# An antibody Fv against a Bacillales immunity protein

The starting design is an antibody Fv that sits on a largely helical, acidic face of an Immunity protein 30 domain-containing protein from Bacillales. All structures and binding outcomes here are computational predictions, not measured results.

Target: MEEWDYNELREYVCEVFTDSVDDGLNSLQAGGRCLYEFANVIEEGETERSVFYLSLLELQLKNGMISSRVYDVAKNIIDNFAVEQYASELNSEEILDLMELVNLLKNNILKIEACIIGE

Starting design: VH: QVQLVESGGGVVQPGRSLRLSCAASGFRLRFYKMHWVRQAPGKGLEWVAVMKVKGGSTDYVDSVKGRFTISRDNSKNTLYLQMNRLRAEDTAVYYCARLPPNLAWLSGVGDFTKKDVWGQGTTVTVSS VL: DIQMTQSPSSLSASVGDRVTITCRASQGIGERLGWYQQKPGKAPKRLIYAASNLVSGVPSRFSGSGSGTEFTLTISSVQPEDFVTYYCLQDYKNPWTFGGGTKVEIK

In silico complex, binder last:
């Protein structure tokens, strides 16, 4: 039986994004690379999808340019966030880490919206 | 460099077993849906099995269900196909592959569409 | 299971000809269809994803169309390297299924 580690997923999303930026892609292009590379993860389930999009929104925020696609999906996840949705798949540490990420993004929503690039 | 390399093929008698290996490099296997695809001599392509991203989620073509088991070892970054009770009809070249999904929305994320990753194939011959 | 009926099974063409290959699905699959090229002794190579999207680095003479149950691969002007075998693949539902293949032969 194979165990799934959602913190490792967040780490790998960060790795792919950071490597893309180091290769000369801007934040929008790096986000597109992540959407392509993690397309199968996004299809696997709602928990995987949520962890991916929230992580990517944070990375794009830190790089100052946020795609409208990532914002729209992540915002919906933030607005509808309930710990109960994740309790069957995340351990207590992972839940706390996810809650912390959601709260960080909520507290920065005005900054996030200022960084959205519509094109 | 993203690469897949199969091994473990050979000539075996009907009813015997083989385990195929697929070593991945340049990417973390655990975060991708992985497939086995086979091709009998002079015939077309046949999808055999998938290991989904989340463990325990596998699926198979009907002709191999109950006989073949796909698995992976994330510490070795290696995919496996355990093939039991082999039949003459299992004779084929076996490919492992990383296959991005055919999703229309992927065209909207820019021009970063990547090619599939396929191994070179390993040959299994089941004959008496 | 979804059956993929690919036609023709073979065809002959001259360099510069327009080639059309068709796949029909036994039920609706939306746009969940890829087109593959396979050279003898080599692994397949995807040319088209999601029915109509050209994979990066594939020559623009290749194009795909269709949705639902009817899909077409077109080569607008066949080149010497294109005389190989082509397959469609649906990934809408497991088990994934390939079409039977189309061998494009030089006339």
């Amino acid at each position: 039986m194979e165990e799934w580690d959602y913190n490792e997923l967040r780490e790998y999303v960060c790795e792919v994004f950071t490597d893309s930026v180091d290769d000369g892609l801007n934040s929008l292009q790096a986000g597109g690379r992540c959407l392509y590379e993690f397309a199968n993860v996004i299809e696997e389930g709602e928990t995987e999808r949520s962890v991916f999009y929230l992580s990517l929104l944070e990375l794009q925020l830190k790089n100052g340019m946020i795609s409208s696609r990532v914002y729209d999906v992540a915002k919906n996840i933030i607005d509808n966030f309930a710990v109960e949705q994740y309790a069957s798949e995340l351990n207590s540490e992972e839940i706390l880490d996810l809650m912390e990420l959601v709260n960080l993004l909520k507290n920065n929503i005005l900054k996030i919206e200022a960084c959205i690039i519509g094109e | 460099q993203v690469q897949l390399v199969e091994s473990g093929g050979g000539v075996v008698q009907p009813g015997r077993s083989l385990r195929l290996s697929c070593a991945a490099s340049g990417f973390r296997l655990r975060f991708y849906k992985m497939h086995w695809v086979r091709q009998a001599p002079g015939k077309g392509l046949e999808w055999v099995a998938v290991m989904k991203v989340k463990g325990g989620s596998t699926d198979y073509v009907d002709s191999v269900k109950g006989r073949f088991t796909i698995s992976r070892d994330n510490s070795k970054n290696t995919l496996y196909l355990q093939m039991n009770r082999l039949r003459a009809e299992d004779t084929a070249v076996y490919y492992c592959a990383r296959l991005p999904p055919n999703l229309a929305w992927l065209s909207g994320v820019g021009d970063f569409t990547k090619k599939d990753v396929w191994g070179q194939g390993t040959t299994v011959t089941v004959s008496s | 299971d979804i059956q993929m009926t690919q036609s023709p099974s073979s065809l002959s063409a001259s360099v510069g000809d327009r080639v059309t290959i068709t796949c029909r699905a036994s039920q609706g699959i939306g746009e969940r269809l890829g087109w593959y090229q396979q050279k003898p002794g080599k692994a397949p190579k995807r040319l088209i994803y999601a029915a109509s999207n050209l994979v990066s680095g594939v020559p623009s003479r290749f194009s795909g169309s269709g949705s639902g149950t009817e899909f077409t691969l077109t080569i607008s002007s066949v080149q010497p390297e294109d005389f190989v075998t082509y397959y469609c693949l649906q990934d809408y539902k497991n088990p994934w299924t390939f079409g039977g293949g189309t061998k494009v032969e030089i006339k």

Numbering is sequential along each chain. H: and L: mark the heavy and light chains, and unprefixed residues belong to the target.

The heavy chain makes the main contacts. In CDR-H1, H:R28 and H:R30 form salt bridges with E8, while H:F31 rests against W4, L9 and Y12. CDR-H2 reaches toward E44, E48 and E89, and the long CDR-H3 lies along the helix bearing L35, Y36 and A39.

## The heavy-chain loops

The first candidate carries the swap H:K114Y. The lysine lies against Y36 and makes a backbone hydrogen bond to it, close to the positive R33. The calculation favors the swap, which is carried forward. The tyrosine still packs against Y36, and H:L106, H:V109 and H:F112 gain contacts with that residue. The likely benefit is relief of the repulsion with R33.

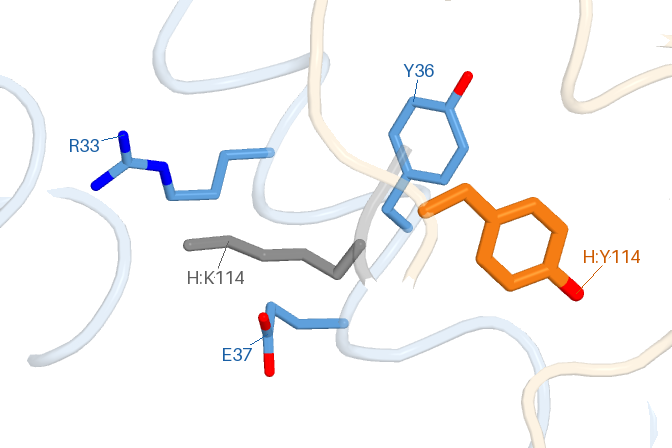
H:K114Y near R33, Y36 and E37, with the old side chain gray, the new one orange and target residues blue. The close-ups each come from a single predicted structure, whose polar contacts are dashed; the description keeps to bonds found in a majority of the models.

Next come H:K54V and H:W105E together. The lysine touches W4 and E44 and forms salt bridges with E48 and E89; the tryptophan covers L35 and I42 and makes a backbone hydrogen bond to R69. This candidate is strongly disfavored, and the model cannot place it reliably. Valine cannot form salt bridges, and glutamate suits a hydrophobic patch poorly, so either swap could be responsible.

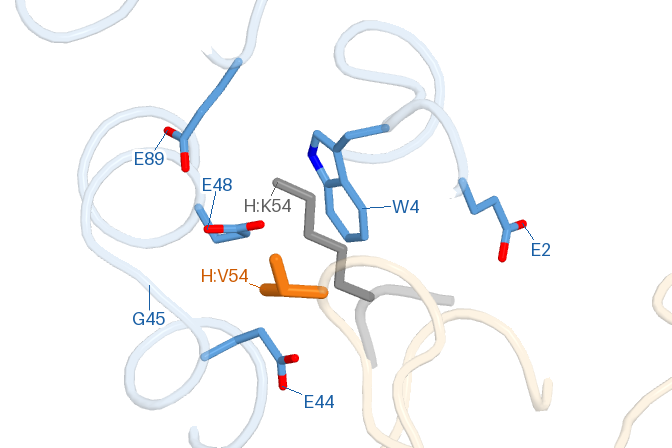
H:K54V, laid onto the earlier design's pose, near W4, E44, E48 and E89.

H:Y32P is paired with H:G56S. The tyrosine both packs against and hydrogen-bonds to Y12 and E37, whereas the glycine only brushes E2. The calculation strongly disfavors the pair. Proline just grazes N40, serine finds no lasting partner, and CDR-H2 loses its backbone hydrogen bonds to E44. Losing the tyrosine is a plausible cause, though either swap could also distort its loop.

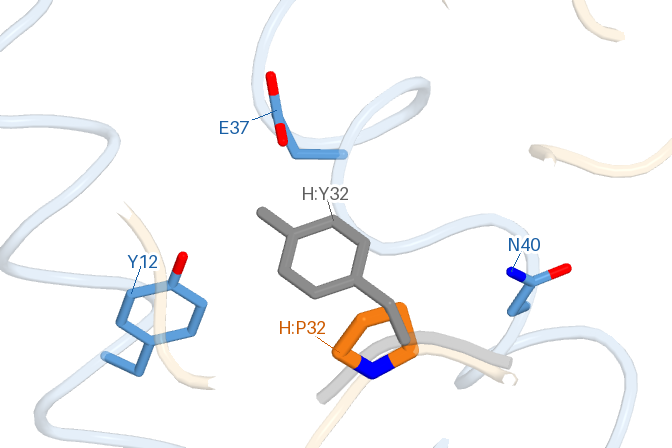
H:Y32P with Y12, E37 and N40.

## CDR-H3 near R69 and Q29

H:G108E replaces a glycine in faint contact with R69. The swap is neither favored nor disfavored, so the glycine stays. Glutamate does form a salt bridge with R69, but H:K54 loses its backbone hydrogen bond to E44. An exposed ion pair may barely repay the cost of shedding water.

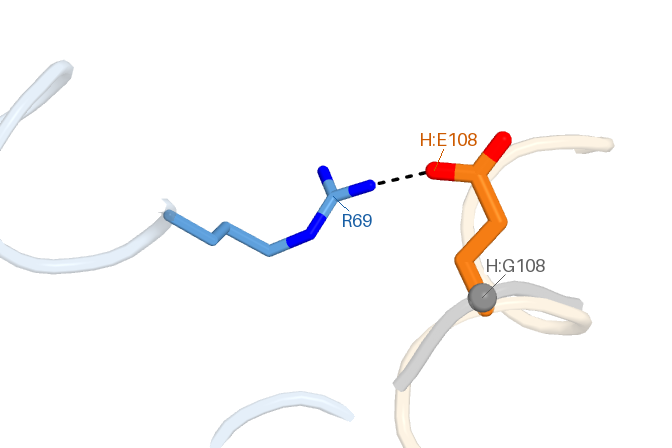
H:G108E beside R69.

H:F112I removes a ring that lies against Q29, G32, R33 and Y36. The calculation is indifferent, and phenylalanine is retained. Isoleucine only skims L25, while H:W105 picks up A39. The ring apparently contributes less than its contacts suggest.

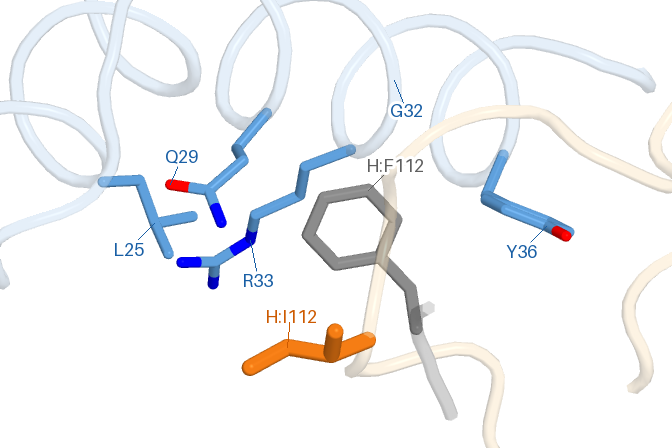
H:F112I with L25, Q29, G32, R33 and Y36.

## CDR-H2 and its acidic neighbors

One candidate combines H:K52S and H:V53I. The lysine hardly reaches E44; the valine nestles among W4, N40, V41 and E44, with a backbone hydrogen bond to E44. Favored by the calculation, this becomes the best design so far. Serine makes no lasting contact, and isoleucine keeps W4, V41 and E44. H:R30 gains a hydrogen bond to the E3 backbone, but the backbone bonds to E44 and a salt bridge from H:K33 to E43 disappear. These contacts do not explain the gain, and neither swap can be credited alone.

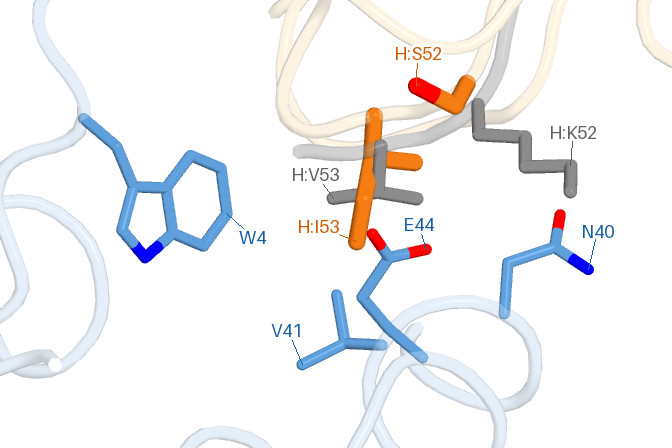
H:V53I and H:K52S with W4, N40, V41 and E44.

H:K54N, made alone, replaces the lysine that touches W4 and E44, hydrogen-bonds to Y6 and pairs with E48 and E89. It is heavily disfavored. Asparagine touches W4 and hydrogen-bonds to E44, but the links to Y6, E48 and E89 are gone, and H:Y32 loses its hold on Y12. This acidic cluster seems to need a long, positively charged side chain.

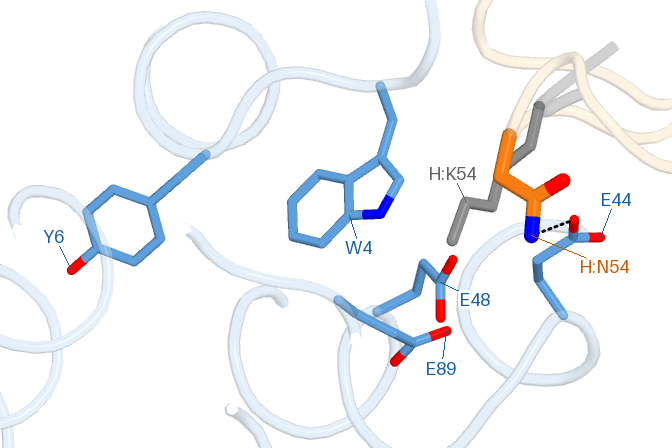
H:K54N with W4, Y6, E44, E48 and E89.

H:K54Y changes the same lysine, alongside H:P101L, at a proline resting on A39. The calculation comes out strongly against this candidate and finds no dependable pose. The missing charge could suffice as an explanation, although replacing proline may also loosen CDR-H3.

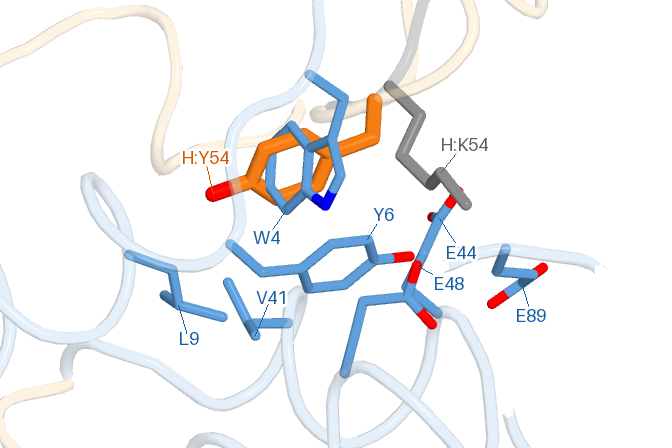
H:K54Y, laid onto the earlier design's pose, near W4, Y6, E44, E48 and E89.

## The Y36 helix and its surroundings

H:Y32I and H:L106Y replace, respectively, the tyrosine bonded to Y12 and E37 and the leucine lying over Y36 and A39. Together they are sharply disfavored. Isoleucine scarcely touches E37 and N40, the new tyrosine contacts L35 instead, and H:L103 leaves E43. New CDR-H1 contacts with W4, V41 and N40 do not compensate. Both the lost hydrogen bonds and the bulkier ring at H:106 may contribute.

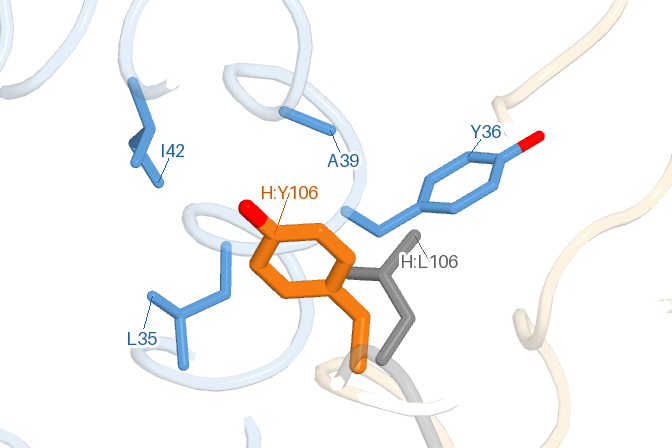
H:L106Y with L35, Y36, A39 and I42.

H:K54Y returns, now with H:F112Y. The lysine holds its salt bridges to E48 and E89, while in the best design so far the phenylalanine only grazes Q29, R33 and Y36. This pair is strongly disfavored too, with no trustworthy pose. Since H:112 tolerated isoleucine, the lost lysine is the likelier cause.

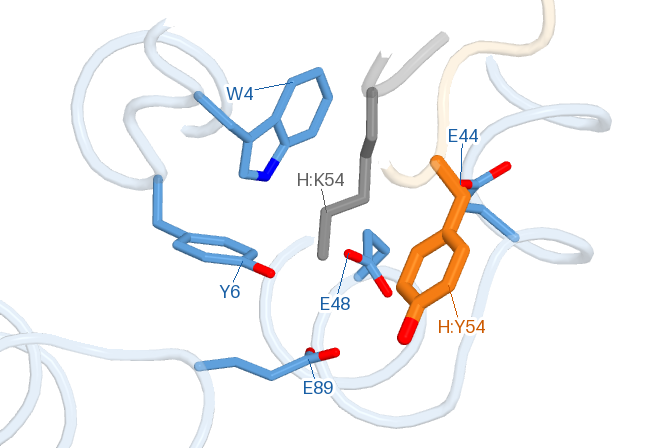
H:K54Y, laid onto the earlier design's pose, near W4, Y6, E44, E48 and E89.

H:Y114H changes the tyrosine that packs against Y36 and makes a backbone hydrogen bond to it. The calculation shows no real preference, so tyrosine remains. Histidine preserves both interactions, and H:K33 gains a backbone hydrogen bond to N40. Being mostly uncharged, histidine probably also avoids repelling R33.

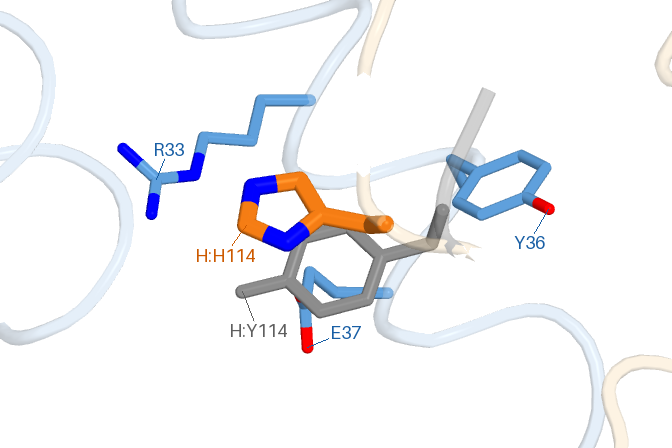
H:Y114H with R33, Y36 and E37.

H:L106I and H:V109L alter the leucine over Y36 and A39 and the valine against G32, L35 and R69. The calculation disfavors this candidate. Isoleucine retains only a light touch on A39, the new leucine keeps L35 and R69 but loses G32, and H:Y32 stops packing against E37. Both positions remain hydrophobic, which suggests that shape matters along this helix.

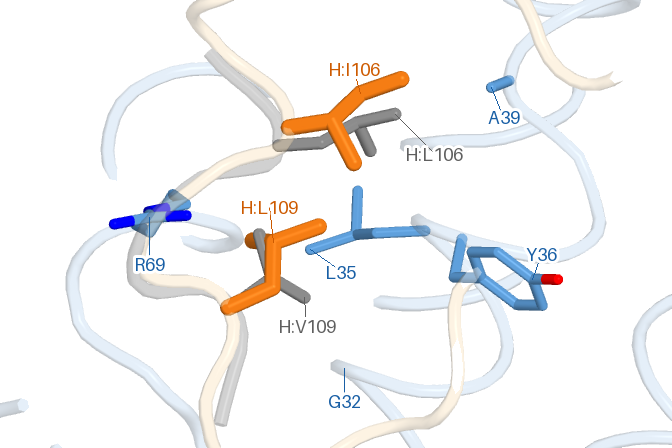
H:V109L and H:L106I with G32, L35, Y36, A39 and R69.

## The contacts around E8 and E37

H:R30K comes with H:I53V, which restores the starting valine. The arginine pairs with E8 and hydrogen-bonds to the E3 backbone; the isoleucine touches W4, V41 and E44. The pair is favored and becomes the best design so far. Lysine keeps the E8 salt bridge without the E3 bond, valine trades E44 for N40, and H:K33 gains a backbone hydrogen bond to N40. The smaller side chains may seat the loops better, but their effects cannot be separated.

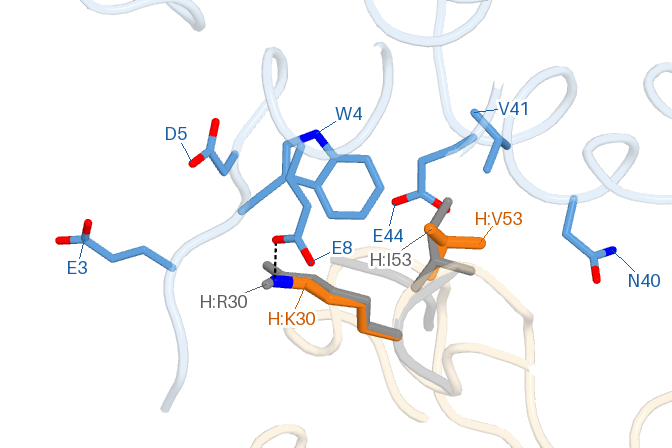
H:I53V and H:R30K with E3, W4, E8, N40, V41 and E44.

H:Y114N removes a ring that now rests on Y36 and E37. The calculation rates it about level, and tyrosine is kept. Asparagine has no persistent target contact. H:P101 gains N40 and H:S107 makes a backbone hydrogen bond to R69, while H:K33 loses its bond to N40. That the ring is dispensable supports the idea that H:K114Y helped mainly by removing a charge.

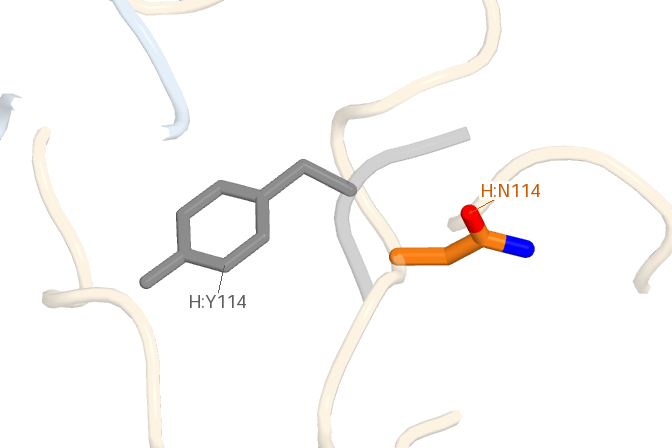
H:Y114N, with the old binder laid onto the new pose and no target residue close enough to draw.

## What the target wants from a binder

The best design overall carries H:R30K, H:K52S and H:K114Y. The calculation favors it strongly over the start and models its interface with confidence.

Final design: VH: QVQLVESGGGVVQPGRSLRLSCAASGFRLKFYKMHWVRQAPGKGLEWVAVMSVKGGSTDYVDSVKGRFTISRDNSKNTLYLQMNRLRAEDTAVYYCARLPPNLAWLSGVGDFTYKDVWGQGTTVTVSS VL: DIQMTQSPSSLSASVGDRVTITCRASQGIGERLGWYQQKPGKAPKRLIYAASNLVSGVPSRFSGSGSGTEFTLTISSVQPEDFVTYYCLQDYKNPWTFGGGTKVEIK

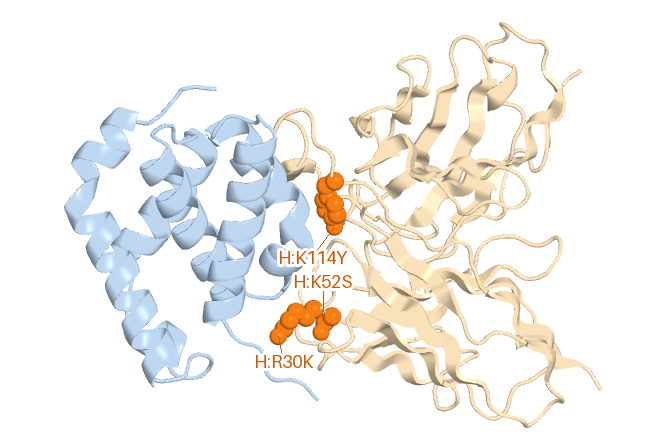
The whole final complex, with the target pale blue, the binder pale orange and side chains that differ from the start as orange spheres.

The predictions favor positive charge facing the target's glutamates, most clearly lysine at H:54 against E48 and E89. Every candidate lacking it was strongly disfavored. H:R28 and H:K30 meet E8, and H:R98 and L:R32 pair with E37 and E43, though the value of these bridges was not isolated.

Between the charges, the favored design sets H:F31 and H:V53 against W4, and H:Y32 against Y12 and E37. Along the Y36 helix it uses hydrophobic side chains: H:P101, H:W105, H:L106 and H:V109. These four and H:Y32 are safest kept, although the evidence against replacing them comes only from paired swaps.

Near R33, the predictions favor an uncharged residue at H:114, with tyrosine, histidine and asparagine faring alike. H:108 and H:112 also tolerated a swap without gain. The things to avoid are positive charge beside R33, loss of the charge at H:54, and reshaping the four hydrophobic side chains along the helix.